Side-chain changes at a nanobody interface with a bacterial carboxylesterase

The nanobody covered a largely helical surface of a carboxylesterase from Actinomycetota, where exposed aromatic and aliphatic side chains lay among charged ones, bordered by loops. All structures and binding outcomes described here were computational predictions, not measurements.

Target sequence: MARVLCLHGLGGTGATMQPLADALSAIGHDVGAPSLPGHGSQPEDLIGIAWDDWLDSTHSFEPDVVVGQSMGAMLGLAMAAERRCRAAVAINPVATDPDAVEALEWRLSRGHEWLELGPSTVDEVAYARLPLAAVLAMHRGIATVVLTDVRVPVLIVTSANDEVVDPAGSAAVAAALGASVQRVTLHLGGHVATLDADRDTLIAAVIEFVADQV

Starting nanobody: QVQLVESGGGSVQAGGSLRLSCAASGNIFYTLVMGWFRQAPGKEREGVAALSLTKDTAYYADSVKGRFTVSLDNAKNTVYLQMNSLKPEDTALYYCAASSKRLDSGHLRPENYKYWGQGTQVTVSA

Computed backbone of the complex, before any changes:
Amino acid sequence: MARVLCLHGLGGTGATMQPLADALSAIGHDVGAPSLPGHGSQPEDLIGIAWDDWLDSTHSFEPDVVVGQSMGAMLGLAMAAERRCRAAVAINPVATDPDAVEALEWRLSRGHEWLELGPSTVDEVAYARLPLAAVLAMHRGIATVVLTDVRVPVLIVTSANDEVVDPAGSAAVAAALGASVQRVTLHLGGHVATLDADRDTLIAAVIEFVADQV
Amino acid sequence: QVQLVESGGGSVQAGGSLRLSCAASGNIFYTLVMGWFRQAPGKEREGVAALSLTKDTAYYADSVKGRFTVSLDNAKNTVYLQMNSLKPEDTALYYCAASSKRLDSGHLRPENYKYWGQGTQVTVSA
């Protein structure tokens, strides 16, 4: 039995992780799937939230394994780098991208405030738009994660058809990690893999990985 | 994913002017460089002009320098190519392109651009 923390991506909620959390709970793990600060309410509640607020919110948990998607993947790796878990799963992780920071800073300086999201291809409870400041906060925080300090086993799960995060970023994250890395590629669904066509394949891979860490 | 749609092409007499537009949509917040390229029949695609958005710096091919101007309408997320003193040699299919990477050099090299429009035809009669 393991204590498992599931972390959603920017704009999502704990519900995004719920199918995975339910499957892990059904086989006897102690699973948390919280909504991160500023999430599960109004998009304006993300204004003024920084990476450290999201990362600090995880201190009320003492997981054996962190399973994160998108931004949540990088929060999980940050926890692993701080030795706050024994293993991590990174689903569609967001690689460090200094060019993204430069572009977002420029857009904000020019008066752009909101990223409008297109219609969802999955049934996700999520914000329809994000403050650009929150997107920038995410990228700035990701840049602080010292991946060479991750000394625990990591599973990286990558959606080959991810239209939000470049799948090539998973290879960059894998190459930077200080520990052994397992890779799984999903071929049918997109960015929100926990709710998409590969959900069952993803769940099976995560269950197997967690079982190996006990 | 960035979508780029060119417009403003057409036929004009030598010495005339045209203004091409490239409307950008989708995940445009990460775009750092916008470029204009052209391809005449039987020739390789070549760089015409580029704009580094964050450095507010424009780059031009020698063949168009002083005649063409690239600019941005930030409010409309639209890049323009003002083409003056047009010559028959400017006849080509013109493409808009975008890069999410900072370019220290090679702003007019097509291999540095990830996103491309479908192109708009410019025909300059003698």
């Amino acid at each position: 039995m393991a204590r498992v923390l599931c972390l959603h991506g920017l704009g999502g909620t704990g519900a995004t992780m719920q199918p995975l959390a339910d499957a892990l709970s059904a086989i006897g793990h102690d699973v948390g799937a919280p909504s991160l600060p500023g999430h599960g309410s109004q998009p304006e509640d993300l204004i003024g939230i920084a990476w450290d607020d999201w990362l600090d919110s995880t201190h009320s948990f003492e997981p054996d394994v962190v399973v994160g998607q998108s931004m949540g993947a990088m929060l999980g790796l940050a926890m692993a780098a701080e030795r706050r878990c024994r293993a991590a799963v990174a689903i569609n992780p967001v690689a460090t991208d200094p060019d993204a920071v430069e572009a977002l800073e420029w857009r904000l300086s020019r008066g752009h405030e909101w990223l409008e999201l297109g219609p969802s291809t999955v049934d996700e409870v999520a914000y329809a738009r994000l403050p650009l400041a929150a997107v920038l906060a995410m990228h700035r925080g990701i840049a602080t994660v010292v991946l060479t300090d991750v000394r625990v086993p990591v599973l990286i799960v990558t959606s080959a058809n991810d239209e939000v995060v470049d799948p090539a970023g998973s290879a960059a994250v894998a190459a930077a990690l200080g520990a052994s890395v397992q890779r799984v590629t999903l071929h049918l669904g997109g960015h929100v893999a926990t709710l998409d066509a590969d959900r069952d394949t993803l769940i099976a891979a995560v269950i197997e990985f967690v079982a190996d860490q006990v | 994913q960035v979508q780029l749609v060119e417009s403003g092409g057409g036929s004009v007499q030598a010495g005339g002017s045209l203004r091409l537009s490239c409307a950008a949509s989708g995940n445009i917040f990460y775009t750092l460089v916008m470029g204009w390229f052209r391809q005449a029949p039987g020739k390789e695609r070549e760089g015409v002009a580029a704009l580094s958005l964050t450095k507010d710096t424009a780059y031009y091919a020698d063949s168009v320098k002083g005649r063409f101007t690239v600019s941005l309408d930030n409010a409309k997320n639209t890049v323009y190519l003002q083409m003056n003193s047009l010559k028959p040699e400017d006849t080509a299919l013109y493409y808009c392109a975008a890069s999410s990477k900072r370019l220290d050099s090679g702003h007019l090299r097509p291999e540095n651009y990830k996103y491309w429009g479908q192109g708009t035809q410019v025909t300059v009669s003698a």

Residues were numbered sequentially along each chain, without an antibody numbering scheme. Each round altered the working design, meaning the best one so far, and was judged against it.

1. The changes L53D and R102K were made together. In CDR2, L53 had rested against target W106, while R102 in CDR3 had formed a salt bridge with target E102 and a backbone hydrogen bond to target D99. The pair was strongly disfavored by the calculation, and no reliable binding pose emerged. Placing a carboxylate against a tryptophan ring was a plausible cause, although the lysine may also have contributed.

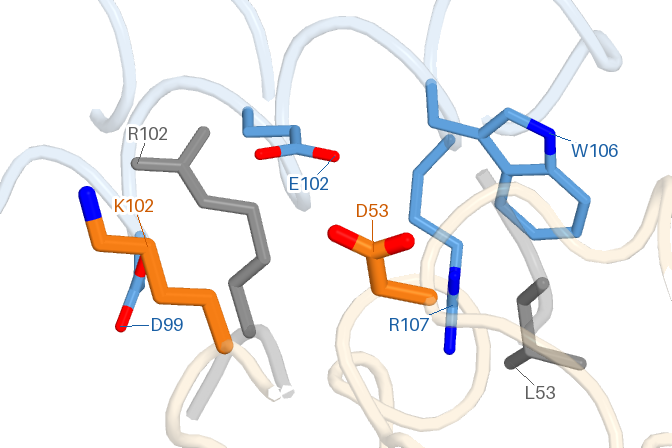
L53D and R102K overlaid on the earlier pose, with old side chains gray, new ones orange, and target D99, E102, W106 and R107 blue. These views use one predicted model apiece and draw its polar contacts as dashes; the text goes by what most predictions agree on, which may be fewer bonds.

2. L53M replaced the leucine beside target W106 with an unbranched hydrophobic residue. Predicted affinity decreased. Methionine still lay against W106, so the contacts did not explain the loss, though a more flexible chain may have cost more to hold in place.

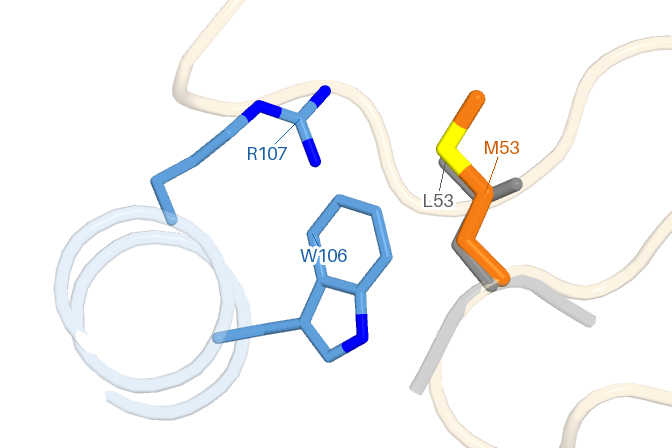
L53M beside target W106 and R107.

3. R102Y exchanged the arginine that bonded to target D99 and E102 for a neutral aromatic residue. The predicted effect was negative. The backbone bond to D99 survived but the salt bridge to E102 disappeared, suggesting that positive charge was useful beside this acidic patch.

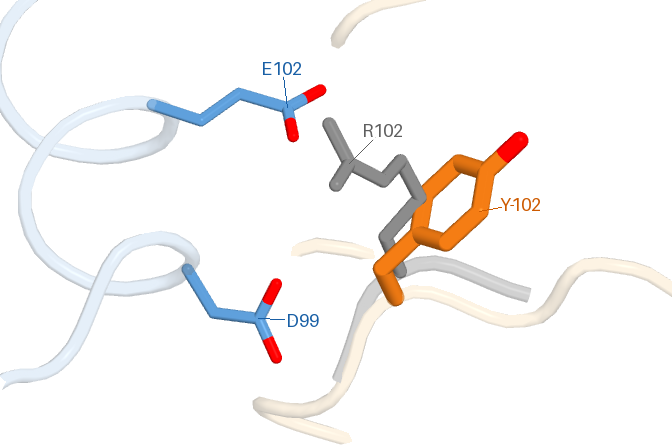
R102Y with target D99 and E102.

4. Y30F and T31S were combined in CDR1. Y30 had contacted target A100, L104 and H139, hydrogen bonding to the histidine, and the backbone of T31 had bonded to target R107. Predicted affinity decreased sharply. F30 kept A100 and L104 and reached target V135 but lost H139, while S31 only grazed target A103 and R107. Elsewhere, binder F29 left target L132, and binder N74 gained a backbone bond to target H112. The lost hydrogen bonds probably mattered, but the two changes could not be separated.

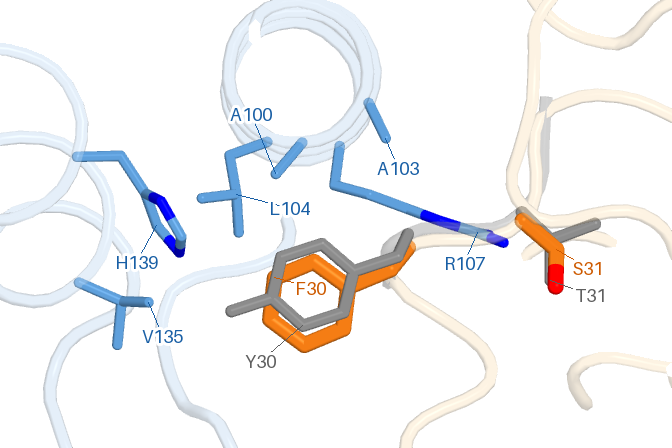
Y30F and T31S among target A100, A103, L104, R107, V135 and H139.

5. T31L put a larger, nonpolar side chain on the residue whose backbone bonded to target R107. The calculation favored it, and it entered the working design. L31 kept that bond and added no clear contact, leaving the gain without an evident structural cause.

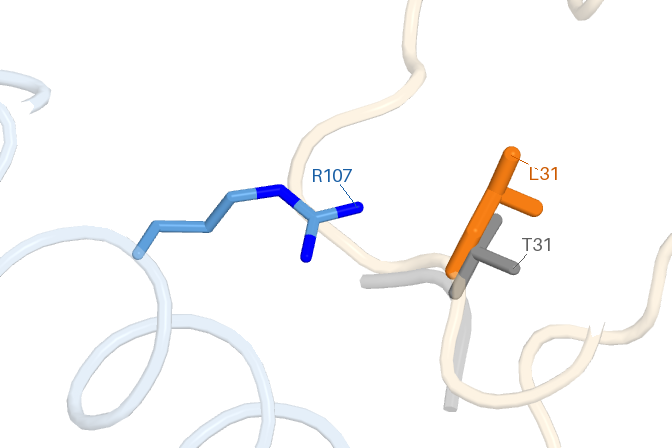
T31L next to target R107.

6. L32Y enlarged a CDR1 leucine that had nestled against target D99, E102 and A103. It was predicted to impair binding severely. The variant could not be placed with confidence, perhaps because a rigid ring did not fit so close to the helix.

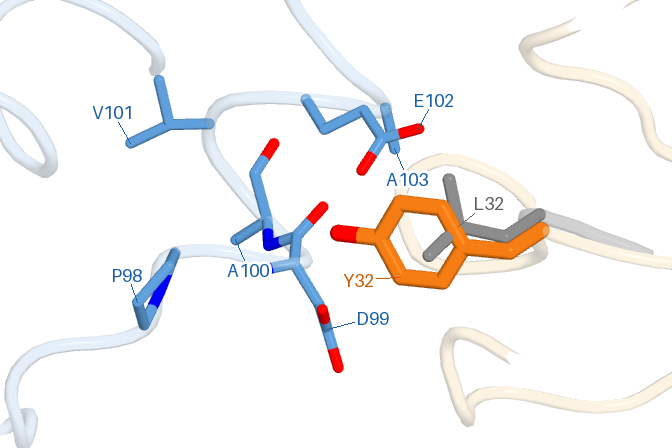
L32Y overlaid on the earlier pose, with target residues P98 through A103.

7. L31Y introduced a phenol ring where leucine had made a backbone bond to target R107. The predicted effect was strongly negative. No dependable pose was found, and the ring may have been too bulky for a site that accepted leucine.

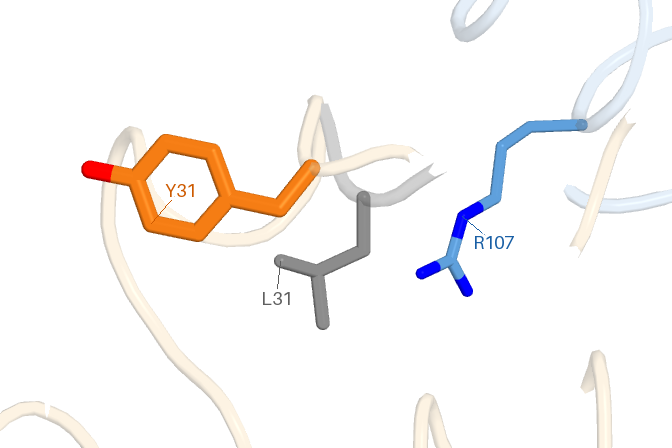
L31Y with target R107.

8. L32Y was paired with R102L. L32 had touched target D99, E102 and A103, while R102 now bonded to the backbone of target P98, lay against D99 and formed salt bridges with both acids. The calculation heavily disfavored the combination, which yielded no trustworthy pose. L32Y alone had done likewise, so any added cost of removing the charge was unclear.

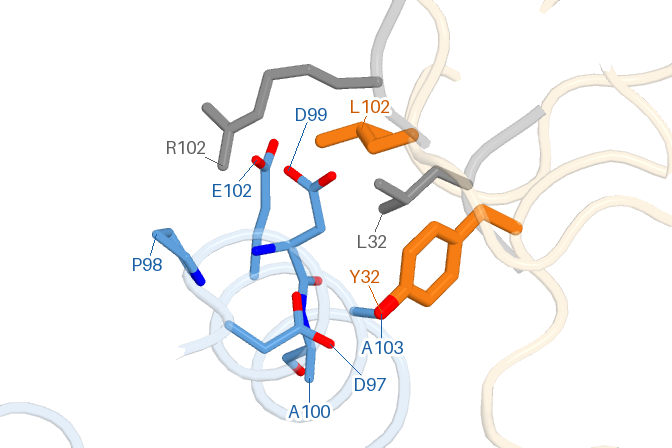
L32Y and R102L near target D97, P98, D99, A100, E102 and A103.

9. L53F was made along with S100T in CDR3. L53 had met target W106 through packing and a backbone hydrogen bond, whereas S100 had scarcely reached target D99. Predicted affinity increased, and both changes were carried forward. F53 preserved both interactions, T100 remained peripheral, and binder R102 lost its salt bridge to D99. Aromatic contact with the tryptophan was a reasonable explanation, but neither change was tested alone.

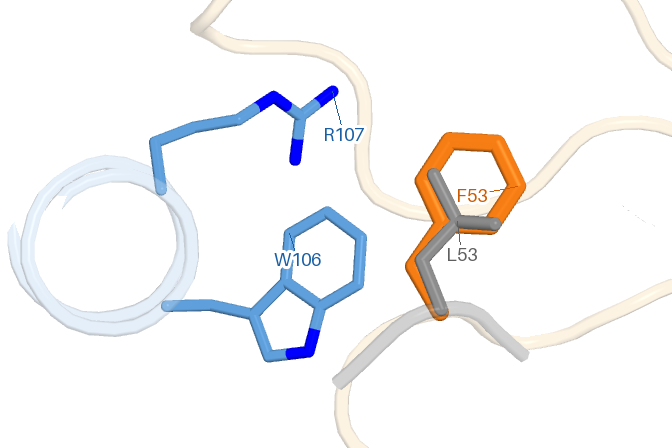
L53F alongside target W106 and R107.

10. Y30L removed the tyrosine that covered target A100 and L104 and hydrogen bonded to target H139. This change was predicted to impair binding. L30 retained only A100, and binder F29 lost its contact with target L132. Target E102 also lost its packing with binder L32 and its hydrogen bond with binder T54. New contacts from binder Q1 to target D162 and V164 apparently did not compensate. As in round 4, the result pointed to a role for the bond to H139.

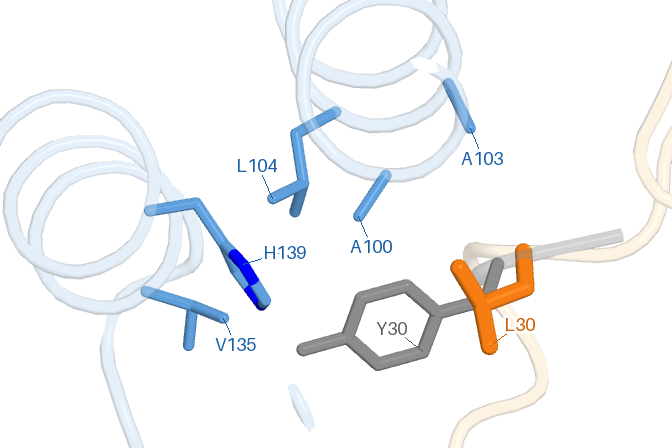
Y30L among target A100, A103, L104, V135 and H139.

11. L31F placed phenylalanine at the position whose backbone bonded to target R107. It was disfavored by the calculation. F31 merely brushed target A103 and R107, and a backbone bond to R107 formed from binder F29 instead. Together with L31Y, this suggested that aromatic rings fitted poorly here.

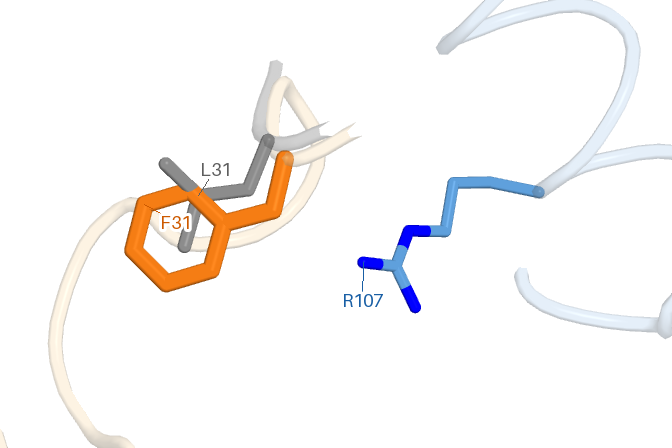
L31F beside target R107.

12. F53G deleted the side chain of a residue that lay against target W106 and bonded to it through the backbone. A large decrease in predicted affinity followed. Glycine made almost no contact with W106, consistent with a need for hydrophobic bulk there, and it may also have loosened CDR2.

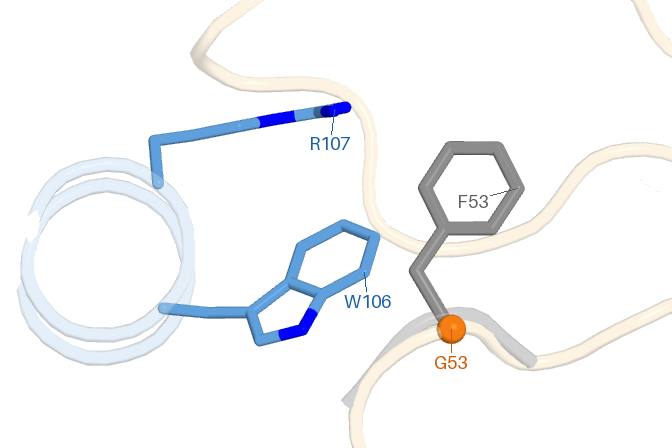
F53G with target W106 and R107.

13. F29D and Y30D turned adjacent aromatic residues into acids. F29 had contacted target R107, H112, L115 and L132, and Y30 had engaged target A100, L104 and H139. The predicted effect was large and negative, with no credible pose. The likely reason was that short, charged side chains could not replace rings on a substantially nonpolar surface, although their separate costs were unknown.

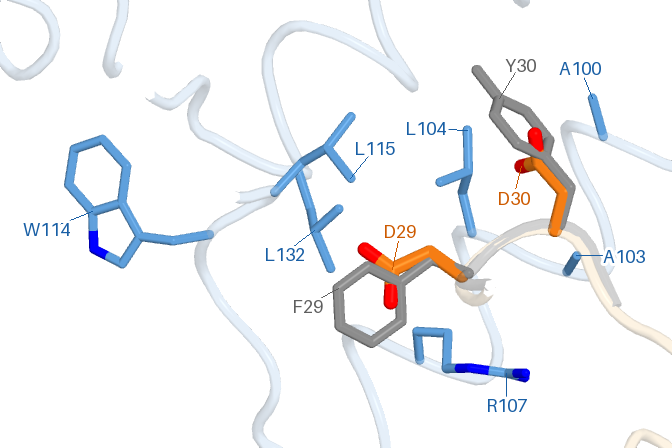
F29D and Y30D overlaid on the earlier pose, with target A100, A103, L104, R107, W114, L115 and L132.

14. I28W enlarged a CDR1 residue whose only contact had been a backbone hydrogen bond to target R107. It was predicted to improve binding greatly and joined the working design. W28 kept the bond and settled against target R107 and H112, while binder F29 gave up its contact with R107. Binder Q1 also gained contacts with target D162, V164 and D166. The broad indole probably helped by covering the flat arginine and histidine groups.

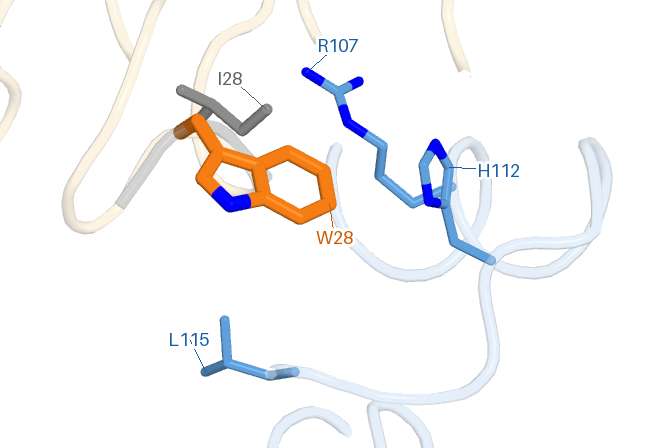
I28W with target R107, H112 and L115.

15. L31D introduced a negative charge where the leucine backbone bonded to target R107. Predicted affinity decreased. Aspartate retained the bond and added a salt bridge to R107, but the pose shifted. Binder N27 reached target L117 and G118, binder W28 met target L10, and binder Q1 lost target D162, V164 and D166. The new ion pair may not have repaid the cost of desolvation and rearrangement.

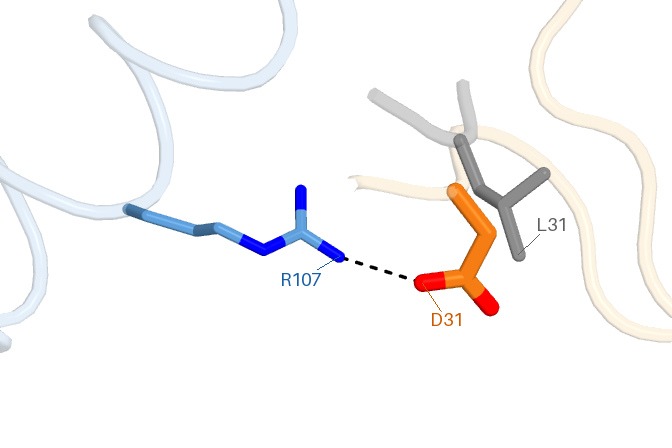
L31D next to target R107.

The best design overall came from round 14 and carried I28W, T31L, L53F and S100T. The calculation strongly favored it over the starting nanobody, and its interface was modelled with confidence.

Final nanobody: QVQLVESGGGSVQAGGSLRLSCAASGNWFYLLVMGWFRQAPGKEREGVAALSFTKDTAYYADSVKGRFTVSLDNAKNTVYLQMNSLKPEDTALYYCAASTKRLDSGHLRPENYKYWGQGTQVTVSA

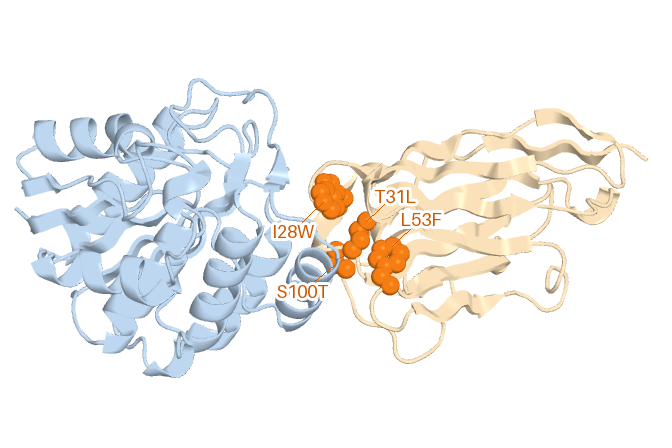
The final complex, with the target pale blue, the binder pale orange and the side chains that differ from the start as orange spheres.

Taken together, the predictions favored a hydrophobic CDR1 with a particular shape at each position. They supported tryptophan at 28 against target R107 and H112, retention of phenylalanine at 29 among target L104, L115 and L132, and tyrosine at 30 to hydrogen bond with target H139. Leucine was the preferred residue of those tried at both 31 and 32. Beyond CDR1, they favored leucine or phenylalanine at binder position 53 to cover target W106, and arginine at binder position 102 to pair with target E102.

The changes to avoid, on the same computed evidence, were aromatic rings at binder positions 31 and 32, glycine or methionine at 53, and loss of Y30 or R102. Every variant that put aspartate in place of a hydrophobic interface residue was also disfavored, even when it gained a salt bridge.